# Mutations in a minibinder against amidohydrolase 2

The target was amidohydrolase 2 from Terriglobia.

Target sequence: MRIDSHHSFSERYPLEHLASILARNRFAGSVLVAQAFMPVLSLDFIRAIIPPFEPHLLDEYQRHPKFRGVCHSFTSEIPDSLGELERRGIPLDADAELILIRRIAERFPALRIVIDHLGGPPKGDWAHDLEMAAESPQVFCKLSGLARFQPSPRPYVQHALAVFGPRRLMFGSDWPACLPEFTWKASLAAFTQAIGPQTIEVREELLGGTAARFYGLGDKLE

Starting binder sequence: MTDEDYDKIIEQIEDLEEEYDKEGAKLIIKFMKHMKRAKKEAEEEGNEDDYDFLDEVSDKLDKILELKPFLGDKGTAGMWKELIDFVRDYEKRN

Co-folded model of the target and the binder:
């Protein structure tokens, strides 16, 4: 069962275009990272909706049947309100510098965290910082935004495989933000090339199994 | 591939017709309708070559649609020509 773990949409790139692409590539569904509940609830391929973290909206968010987490772009501070996510068991999609991810995970050890886009673009000692973040067992990582890793994402993806393992990594297209560098299919091709030879079991973990477990999608997938 | 897959390609080509070569658009539309009709008459899903062809057409079309807002009509004109040529070549063989 294959899941695109990370995408959005816009007026220029409506979700119906993505629905066709996913179906042709045998993806069972996707995780929508956006604040757009009502129009998308009837779209069967959208399996999870990840709106921006707003502590005062968590009660409202949790009433929606496809709500499966929140996203947040961090600067340098760790909001105390992340404790509310930990208390409620709501996972976090984190756009943050990797050294901050480690701090968040240490402060909130029961908060499930997934790092957006390999923590890219790579800065400083990216490889070490990713390894330190991966020492927290509740930290996952999205193999997405791969165009940010020049001249090739492969060494970076191979490092992520070594420090996280396939059960803590998930494919994401980052469509339509991956444009123009990658079409949706080019994102999948870049991921496939970057992971290199893998067993069928590992490939299926990376392409959907991990995302389904992280967001709680298992019973609705065929 | 379903009737909906053919119809989706046709609709997308119709939306692009005014921005590129109208003769090329008409060629694709005519051939897609022909393939759809032939599939119905054969009582089958089609053959492996027809699936591979439709996949490639869809991929080329998706690329045009995804990149056009960034590159414009001129920047995607080569991709359009490649799509037309691909369809012409397949039509000649079939």
């Amino acid at each position: 069962m294959r899941i695109d773990s990370h995408h959005s949409f816009s007026e220029r790139y409506p979700l119906e275009h993505l629905a066709s692409i996913l179906a042709r590539n045998r993806f069972a569904g996707s995780v929508l990272v956006a604040q757009a509940f009502m129009p998308v609830l009837s779209l069967d391929f959208i399996r999870a909706i990840i709106p921006p973290f707003e502590p005062h909206l968590l009660d409202e968010y949790q009433r929606h049947p496809k709500f499966r987490g929140v996203c947040h772009s961090f600067t340098s501070e760790i909001p105390d309100s992340l404790g509310e996510l930990e208390r409620r068991g709501i996972p976090l999609d984190a756009d943050a510098e990797l050294i901050l991810i480690r701090r968040i995970a240490e402060r909130f050890p029961a908060l499930r965290i997934v790092i957006d886009h390999l923590g890219g673009p790579p800065k400083g000692d990216w490889a070490h910082d990713l390894e330190m973040a991966a020492e927290s067992p509740q930290v996952f990582c999205k193999l997405s935004g791969l165009a940010r890793f020049q001249p090739s994402p492969r060494p970076y993806v191979q490092h992520a495989l070594a420090v996280f393992g396939p059960r803590r990594l998930m494919f994401g297209s980052d469509w339509p933000a991956c444009l123009p560098e990658f079409t949706w299919k080019a994102s999948l091709a870049a991921f496939t090339q970057a992971i290199g030879p893998q067993t069928i079991e590992v490939r299926e973990e990376l392409l959907g199994g991990t995302a389904a477990r992280f967001y709680g999608l298992g019973d609705k997938l065929e | 591939m379903t009737d909906e897959d053919y119809d989706k390609i046709i609709e997308q080509i119709e939306d692009l017709e005014e921005e590129y070569d109208k003769e090329g658009a008409k060629l694709i539309i005519k051939f897609m309708k022909h393939m759809k009709r032939a599939k119905k008459e054969a009582e089958e899903e089609g053959n492996e070559d027809d699936y591979d062809f439709l996949d490639e057409v869809s991929d080329k079309l998706d690329k045009i649609l995804e990149l056009k807002p960034f590159l414009g009509d001129k920047g995607t004109a080569g991709m359009w020509k490649e799509l037309i040529d691909f369809v012409r070549d397949y039509e000649k063989r079939n």

All structures and changes in binding were predicted by computation, and none was measured in the laboratory.

## p.Ser58Asp, p.Asp62Asn and p.Leu67Lys

The starting binder served as the first template. In its second helix, Ser58 lay against target Arg24, Asp62 touched target Ile21 and formed a salt bridge with Arg24, and Leu67 met target Pro180. Upon mutation, the complex was predicted to form less readily, and the template was kept. The variant could not be placed reliably, but losing a charge pair and a nonpolar contact may have contributed.

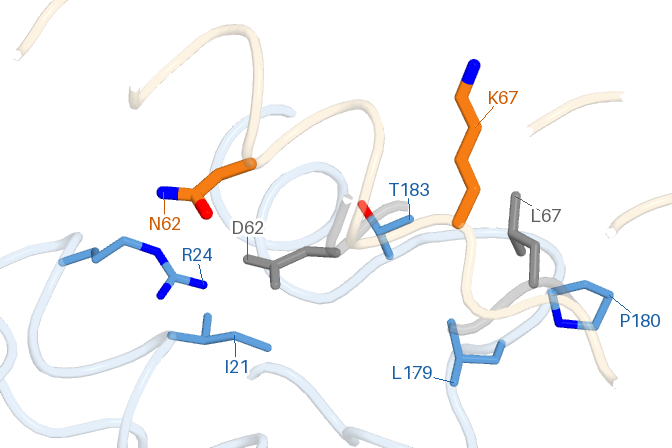
Mutations p.Asp62Asn and p.Leu67Lys, with old side chains gray, new ones orange, and target residues, including Ile21, Arg24 and Pro180, blue. Here and below, any dashes link polar atoms that lie close in one sampled model; some don't hold up in repeat predictions, and the text doesn't count them.

## p.Glu19Asn, p.Ala25Gly and p.Ile28Thr

None of these residues in the binder's first helix touched the target consistently. The mutations moved predicted binding upward, and the variant became the template.

Thr28 now rested on target His17, and Gly25 grazed target Pro14. Binder Ile29 and Met32 reached target Glu16 and Ser20, respectively. Binder Asp62 gained a hydrogen bond to His17, while Asp59 lost its packing against target Lys185. Smaller side chains perhaps let the helix approach more closely, although no mutation could be credited alone.

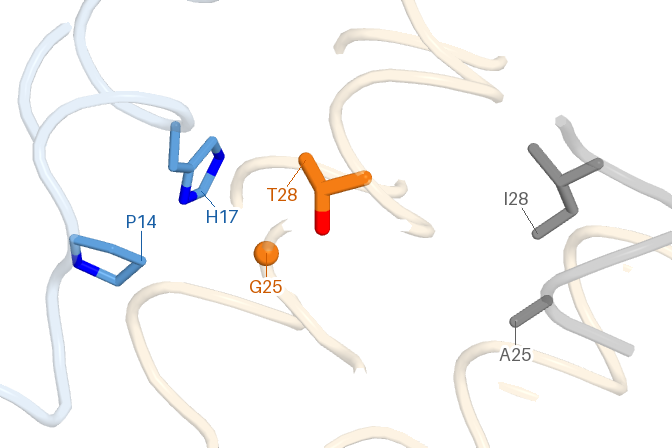
Mutations p.Ile28Thr and p.Ala25Gly beside target Pro14 and His17.

## p.Thr28Asp, p.Asp59Ser and p.Lys63Arg

Binder Thr28 contacted target His17, Asp59 paired with target Lys185, and Lys63 brushed target Thr183. Once mutated, the design became a much weaker binder in the prediction and was set aside. No dependable arrangement emerged. A new charge beside His17 and the loss of a salt bridge were both plausible costs.

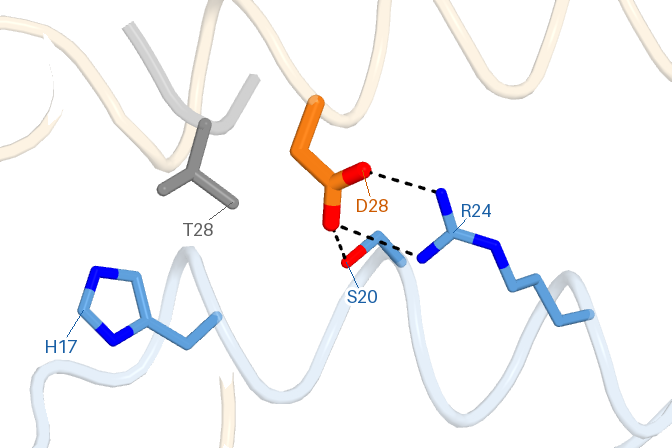
Mutation p.Thr28Asp with target His17, Ser20 and Arg24.

## p.Gly25Ser, p.Glu66Asp and p.Phe70Trp

Binder Glu66 hydrogen-bonded to target Trp175, to the backbone of Trp184 and, through its own backbone, to Tyr13, while leaning on target Leu179 and Thr183. Binder Phe70 covered target Leu179 and Pro180, and Gly25 grazed target Pro14. Upon these mutations, the modelled complex formed far less readily, so the template stood. The new geometry was uncertain. Aspartate keeps glutamate's charge but is one methylene shorter, and may have failed to reach the same partners.

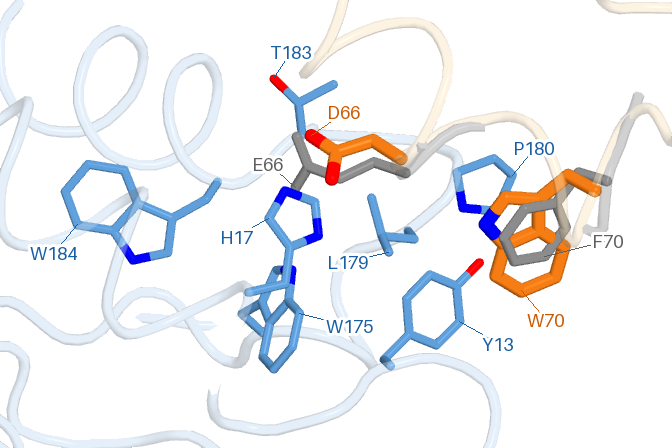
Mutations p.Glu66Asp and p.Phe70Trp among target Tyr13, Trp175, Leu179, Pro180 and Trp184.

## p.Leu65Val and p.Glu66Arg

Binder Leu65 sat against target His17, next to the hydrogen bonds of binder Glu66. Predicted binding turned sharply downward, and neither mutation was retained. The contacts could not be assigned, but arginine's side chain donates hydrogen bonds where glutamate's accepts them, probably a poor match for the target's NH groups.

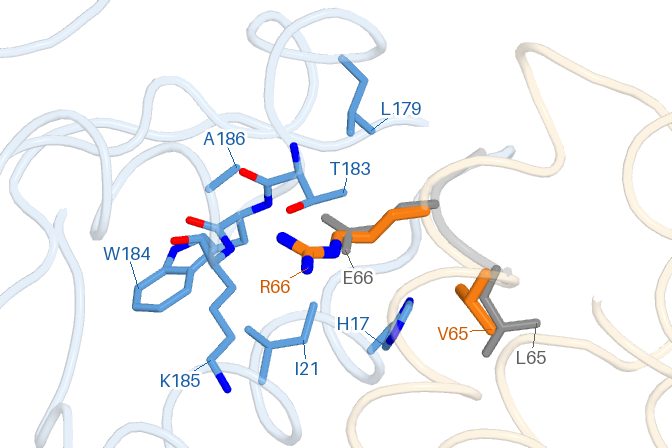
Mutations p.Glu66Arg and p.Leu65Val near target His17, Thr183, Trp184 and Lys185.

## p.Ile29Val and p.Asn47Asp

Binder Ile29 touched target Glu16, whereas Asn47, in a binder loop, had no lasting contact. With both mutations introduced, the design became a much tighter predicted binder and the new template. Val29 met target Pro14 as well as Glu16, and binder Asp55 settled against target Arg24. Trimming one carbon may have improved the fit, though the loop's added charge could also have mattered.

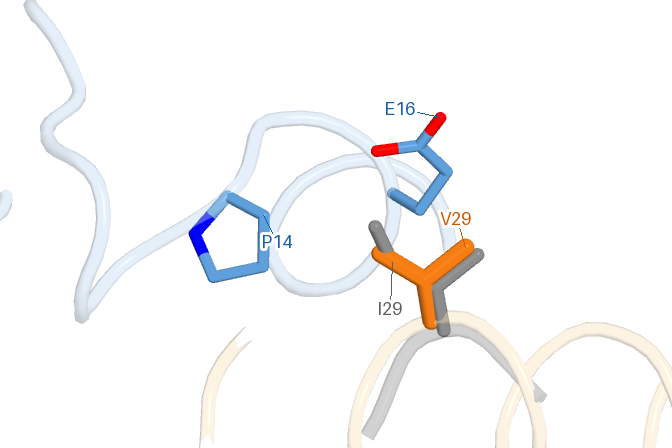
Mutation p.Ile29Val beside target Pro14 and Glu16.

## p.Asp21Tyr, p.Asp59Asn and p.Asp62Gly

Binder Asp21 skimmed target Arg12, Asp59 bridged target Arg24 and Lys185, and Asp62 engaged target His17, Ile21 and Arg24. Upon removal of these carboxylates, the complex was expected to form far less readily, and the template stayed. The variant had no trustworthy placement. Lost attraction to the target's basic side chains was a likely cause.

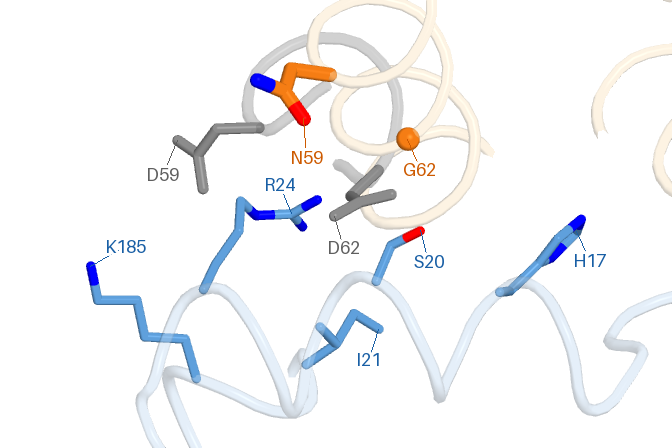
Mutations p.Asp62Gly and p.Asp59Asn with target His17, Ile21, Arg24 and Lys185.

## p.Thr28Ile and p.Glu82Ser

Binder Thr28 lay against target Pro14 and His17, while Glu82, in the third helix, had no regular target partner. Computed binding fell steeply, and the pair was discarded.

Neither new residue held a target contact, and binder Val29 lost target Pro14 and Glu16. Binder Lys8 gained a hydrogen bond to target Ser20, and Phe70 reached target Tyr13. The bulkier isoleucine probably displaced the first helix, consistent with the earlier step that introduced threonine.

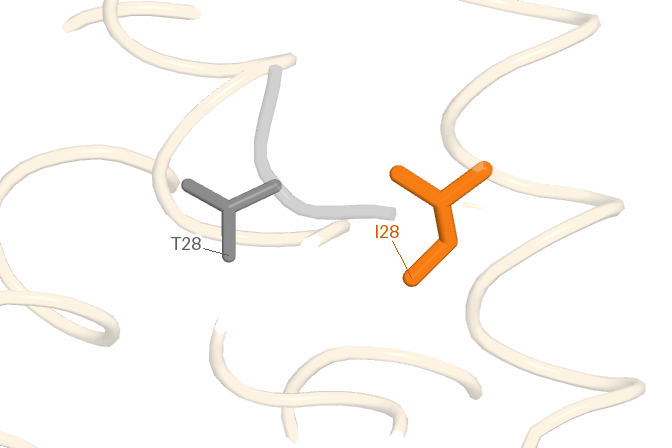
Mutation p.Thr28Ile, with no target residue near enough to be drawn.

## p.Gly25Asn, p.Ser58Phe and p.Phe70Trp

Binder Gly25 lightly touched target Glu11 and Pro14, Ser58 met target Arg24, and Phe70 covered target Leu179 and Pro180. Once mutated, the design became a far weaker binder in the model and was dropped.

Phe58 and Trp70 kept their predecessors' partners, and Trp70 added a hydrogen bond to target Tyr13. However, Asn25 made no stable contact, binder Thr28 lost target His17, and Val29 lost target Pro14 and Glu16. A side chain at position 25 may have pushed the first helix away.

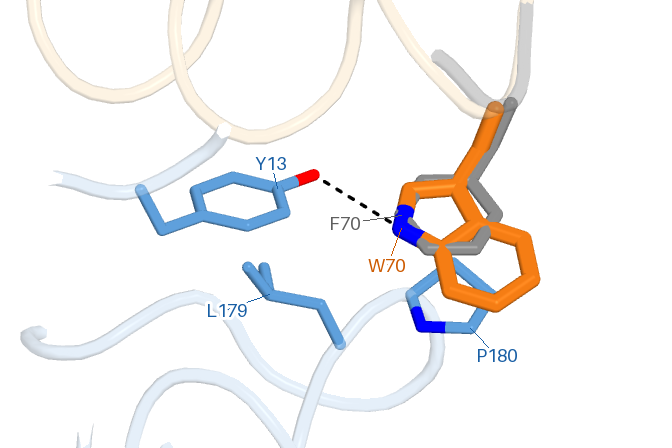
Mutation p.Phe70Trp with target Tyr13, Leu179 and Pro180.

## p.Gln12Leu and p.Phe31Tyr

Neither Gln12 nor Phe31, both in the binder's first helix, made a persistent target contact. Upon their replacement, the predicted complex formed more readily, and this variant became the template.

The new residues also stayed off the target. Binder Tyr20, however, now lay against target Pro14 and His17 and hydrogen-bonded to the latter. Packing was lost between binder Val29 and target Pro14, and between binder Asp55 and target Arg24. The effect seemed indirect, and the contacts did not reveal its origin.

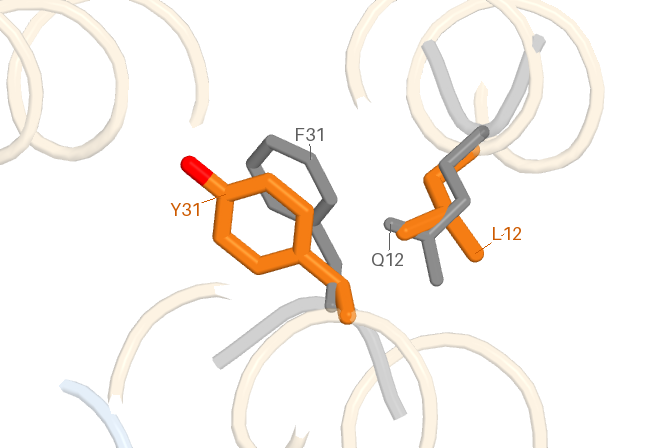
Mutations p.Gln12Leu and p.Phe31Tyr, with no target residue within drawing range.

## p.Glu66Asp and p.Leu67Ile

Binder Glu66 linked target Tyr13, Trp175 and Trp184, and Leu67 touched target Pro180. The direction of predicted binding was strongly downward, leaving the template unchanged. No credible complex was obtained. Both mutations preserved chemical class, which suggested that reach or shape mattered here.

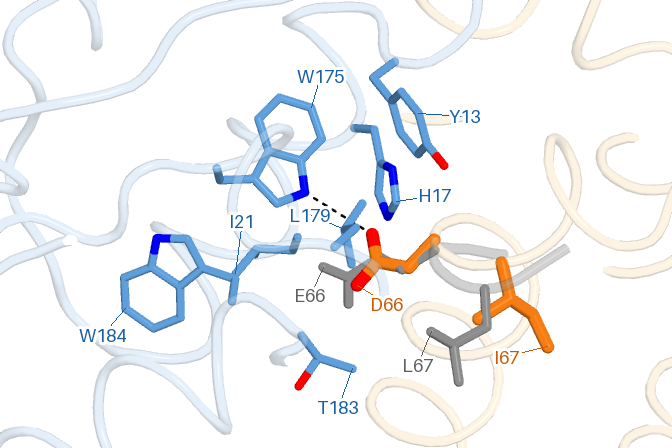
Mutations p.Glu66Asp and p.Leu67Ile near target Tyr13, Trp175, Leu179 and Trp184.

## p.Tyr51Thr and p.Glu66Tyr

Binder Tyr51 only brushed target Arg26, whereas Glu66 held its hydrogen bonds to the target loops. With these mutations, the design was predicted to bind much more weakly and was not kept. Its position remained unresolved, but a bulky, neutral ring seemed unlikely to substitute for the carboxylate.

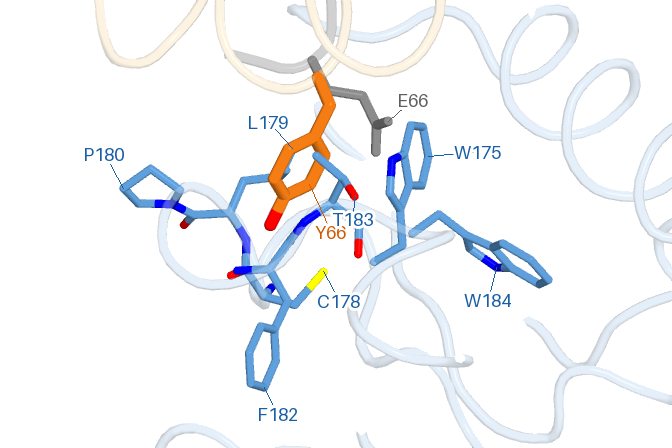
Mutation p.Glu66Tyr among target Trp175, Leu179, Thr183 and Trp184.

## p.Glu66Lys and p.Phe70Ile

Binder Glu66 and Phe70, a helical turn apart, both contacted target Leu179. Upon their mutation, the computed complex formed far less readily, and the template was retained. The model gave no reliable contacts. Lysine presumably could not accept glutamate's hydrogen bonds, and isoleucine offered no flat aromatic face.

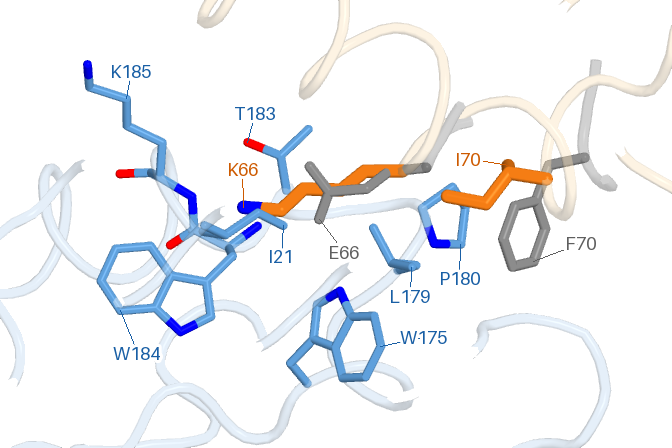
Mutations p.Glu66Lys and p.Phe70Ile with target Trp175, Leu179, Pro180 and Trp184.

## p.Asp55Ile and p.Glu66Asp

Binder Asp55 held target Arg24 through a salt bridge and a backbone hydrogen bond, while Glu66 reached target Trp175 and Trp184. Predicted binding dropped markedly, and the step was not carried forward. No clear binding mode emerged. The shortened acid was again suspect, as was the lost charge at position 55.

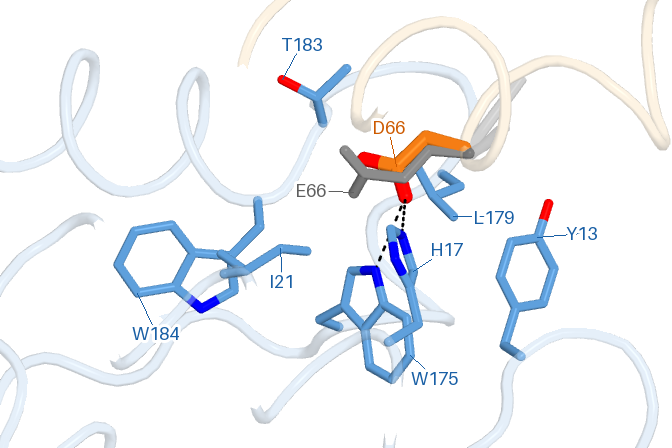
Mutation p.Glu66Asp near target Tyr13, Trp175 and Trp184.

## p.Leu65Asn and p.Glu66Arg

Binder Leu65 rested on target His17, and Glu66 against target Leu179 and Thr183. Once both were replaced, the design became a far weaker predicted binder, so the template remained. Its placement was doubtful. Charge reversal, perhaps compounded by the loss of leucine's nonpolar surface, offered a likely explanation.

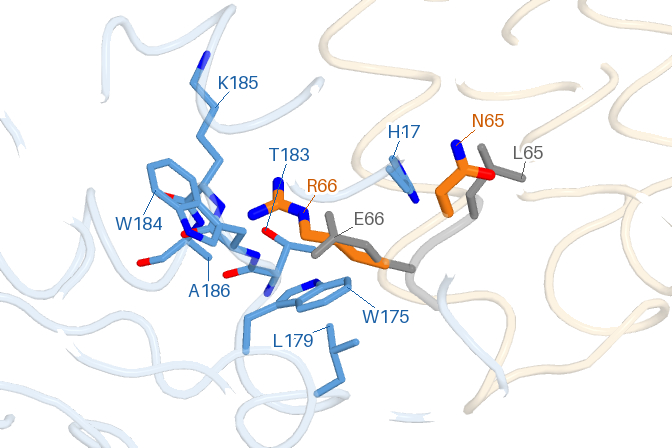
Mutations p.Glu66Arg and p.Leu65Asn beside target His17, Trp175, Trp184 and Lys185.

## p.Gly25Ala, p.Asp59Tyr and p.Phe70His

Binder Gly25 grazed target Pro14 and Glu16, Asp59 paired with target Arg24 and Lys185, and Phe70 covered target Leu179 and Pro180. Upon mutation, the complex was predicted to form much less readily, and the variant was set aside. Without a dependable structure, crowding, lost salt bridges and a more polar ring all remained possible causes.

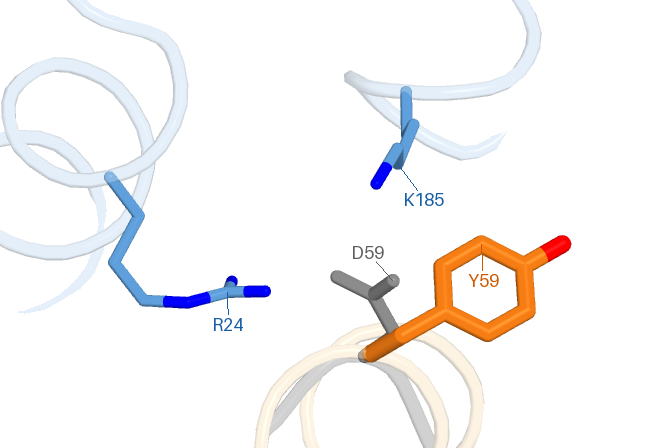
Mutation p.Asp59Tyr with target Arg24 and Lys185.

## p.Gly25Ser and p.Phe70Ala

Binder Gly25 lay close to target Pro14 and Glu16, and Phe70 spanned target Leu179 and Pro180. Modelled binding moved far downward, and the template was kept.

Ala70 reached only Pro180, and Ser25 skimmed target Glu11 and Pro14. Binder Tyr20 left target Pro14 and His17 for a hydrogen bond to the backbone of Arg12, while binder Met32 and Glu66 picked up target Glu16 and Ile21, respectively. Reduced nonpolar contact and a shifted first helix may both have contributed.

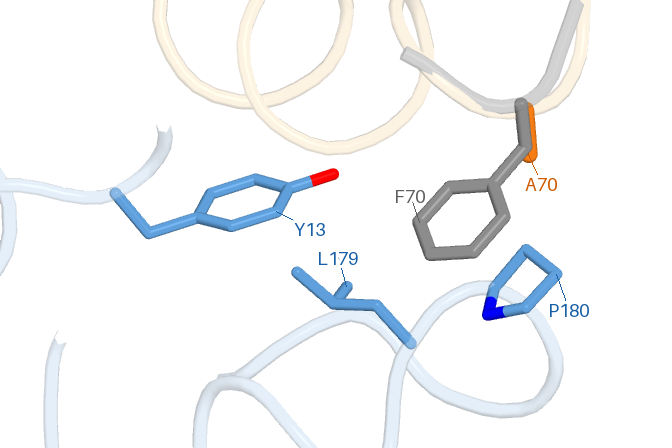
Mutation p.Phe70Ala with target Tyr13, Leu179 and Pro180.

## The resulting design

The best design combined p.Gln12Leu, p.Glu19Asn, p.Ala25Gly, p.Ile28Thr, p.Ile29Val, p.Phe31Tyr and p.Asn47Asp. It was predicted to bind far better than the starting binder, and its interface was modelled with confidence.

Final binder sequence: MTDEDYDKIIELIEDLEENYDKEGGKLTVKYMKHMKRAKKEAEEEGDEDDYDFLDEVSDKLDKILELKPFLGDKGTAGMWKELIDFVRDYEKRN

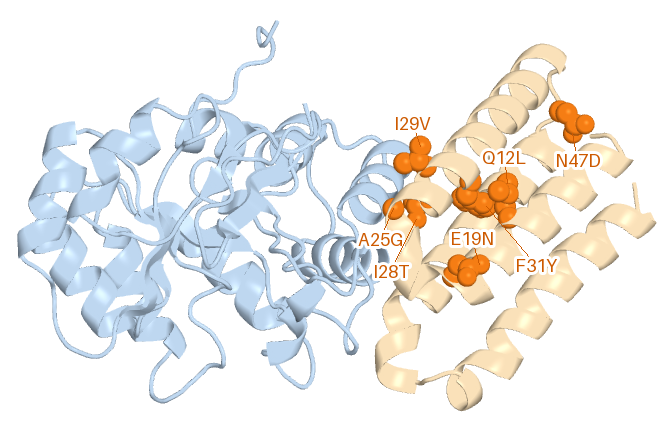
The whole final complex, with the target pale blue, the binder pale orange and side chains that differ from the start as orange spheres.

## What the predictions favored

The predictions favored keeping the binder's second helix as it began, above all glutamate at position 66, whose length and charge appeared to suit target Trp175 and the Trp184 backbone. Every variant with aspartate, arginine, lysine or tyrosine there fared far worse. So did those replacing binder Phe70, over target Leu179 and Pro180, with tryptophan, histidine, isoleucine or alanine. Binder aspartates 55, 59 and 62 complemented the target's Arg24, Lys185 and His17, while leucines 65 and 67 supplied nonpolar contact with target His17 and Pro180.

On the first helix, the predictions favored compact residues, Gly25, Thr28 and Val29, facing target Pro14, Glu16 and His17. Binder Tyr20 and Met32 extended this surface, at target His17 and Ser20. The changes to avoid were any side chain at position 25, isoleucine or aspartate at 28, and removal of the second helix's interface carboxylates. Because mutations always came in groups, each preference remained an inference.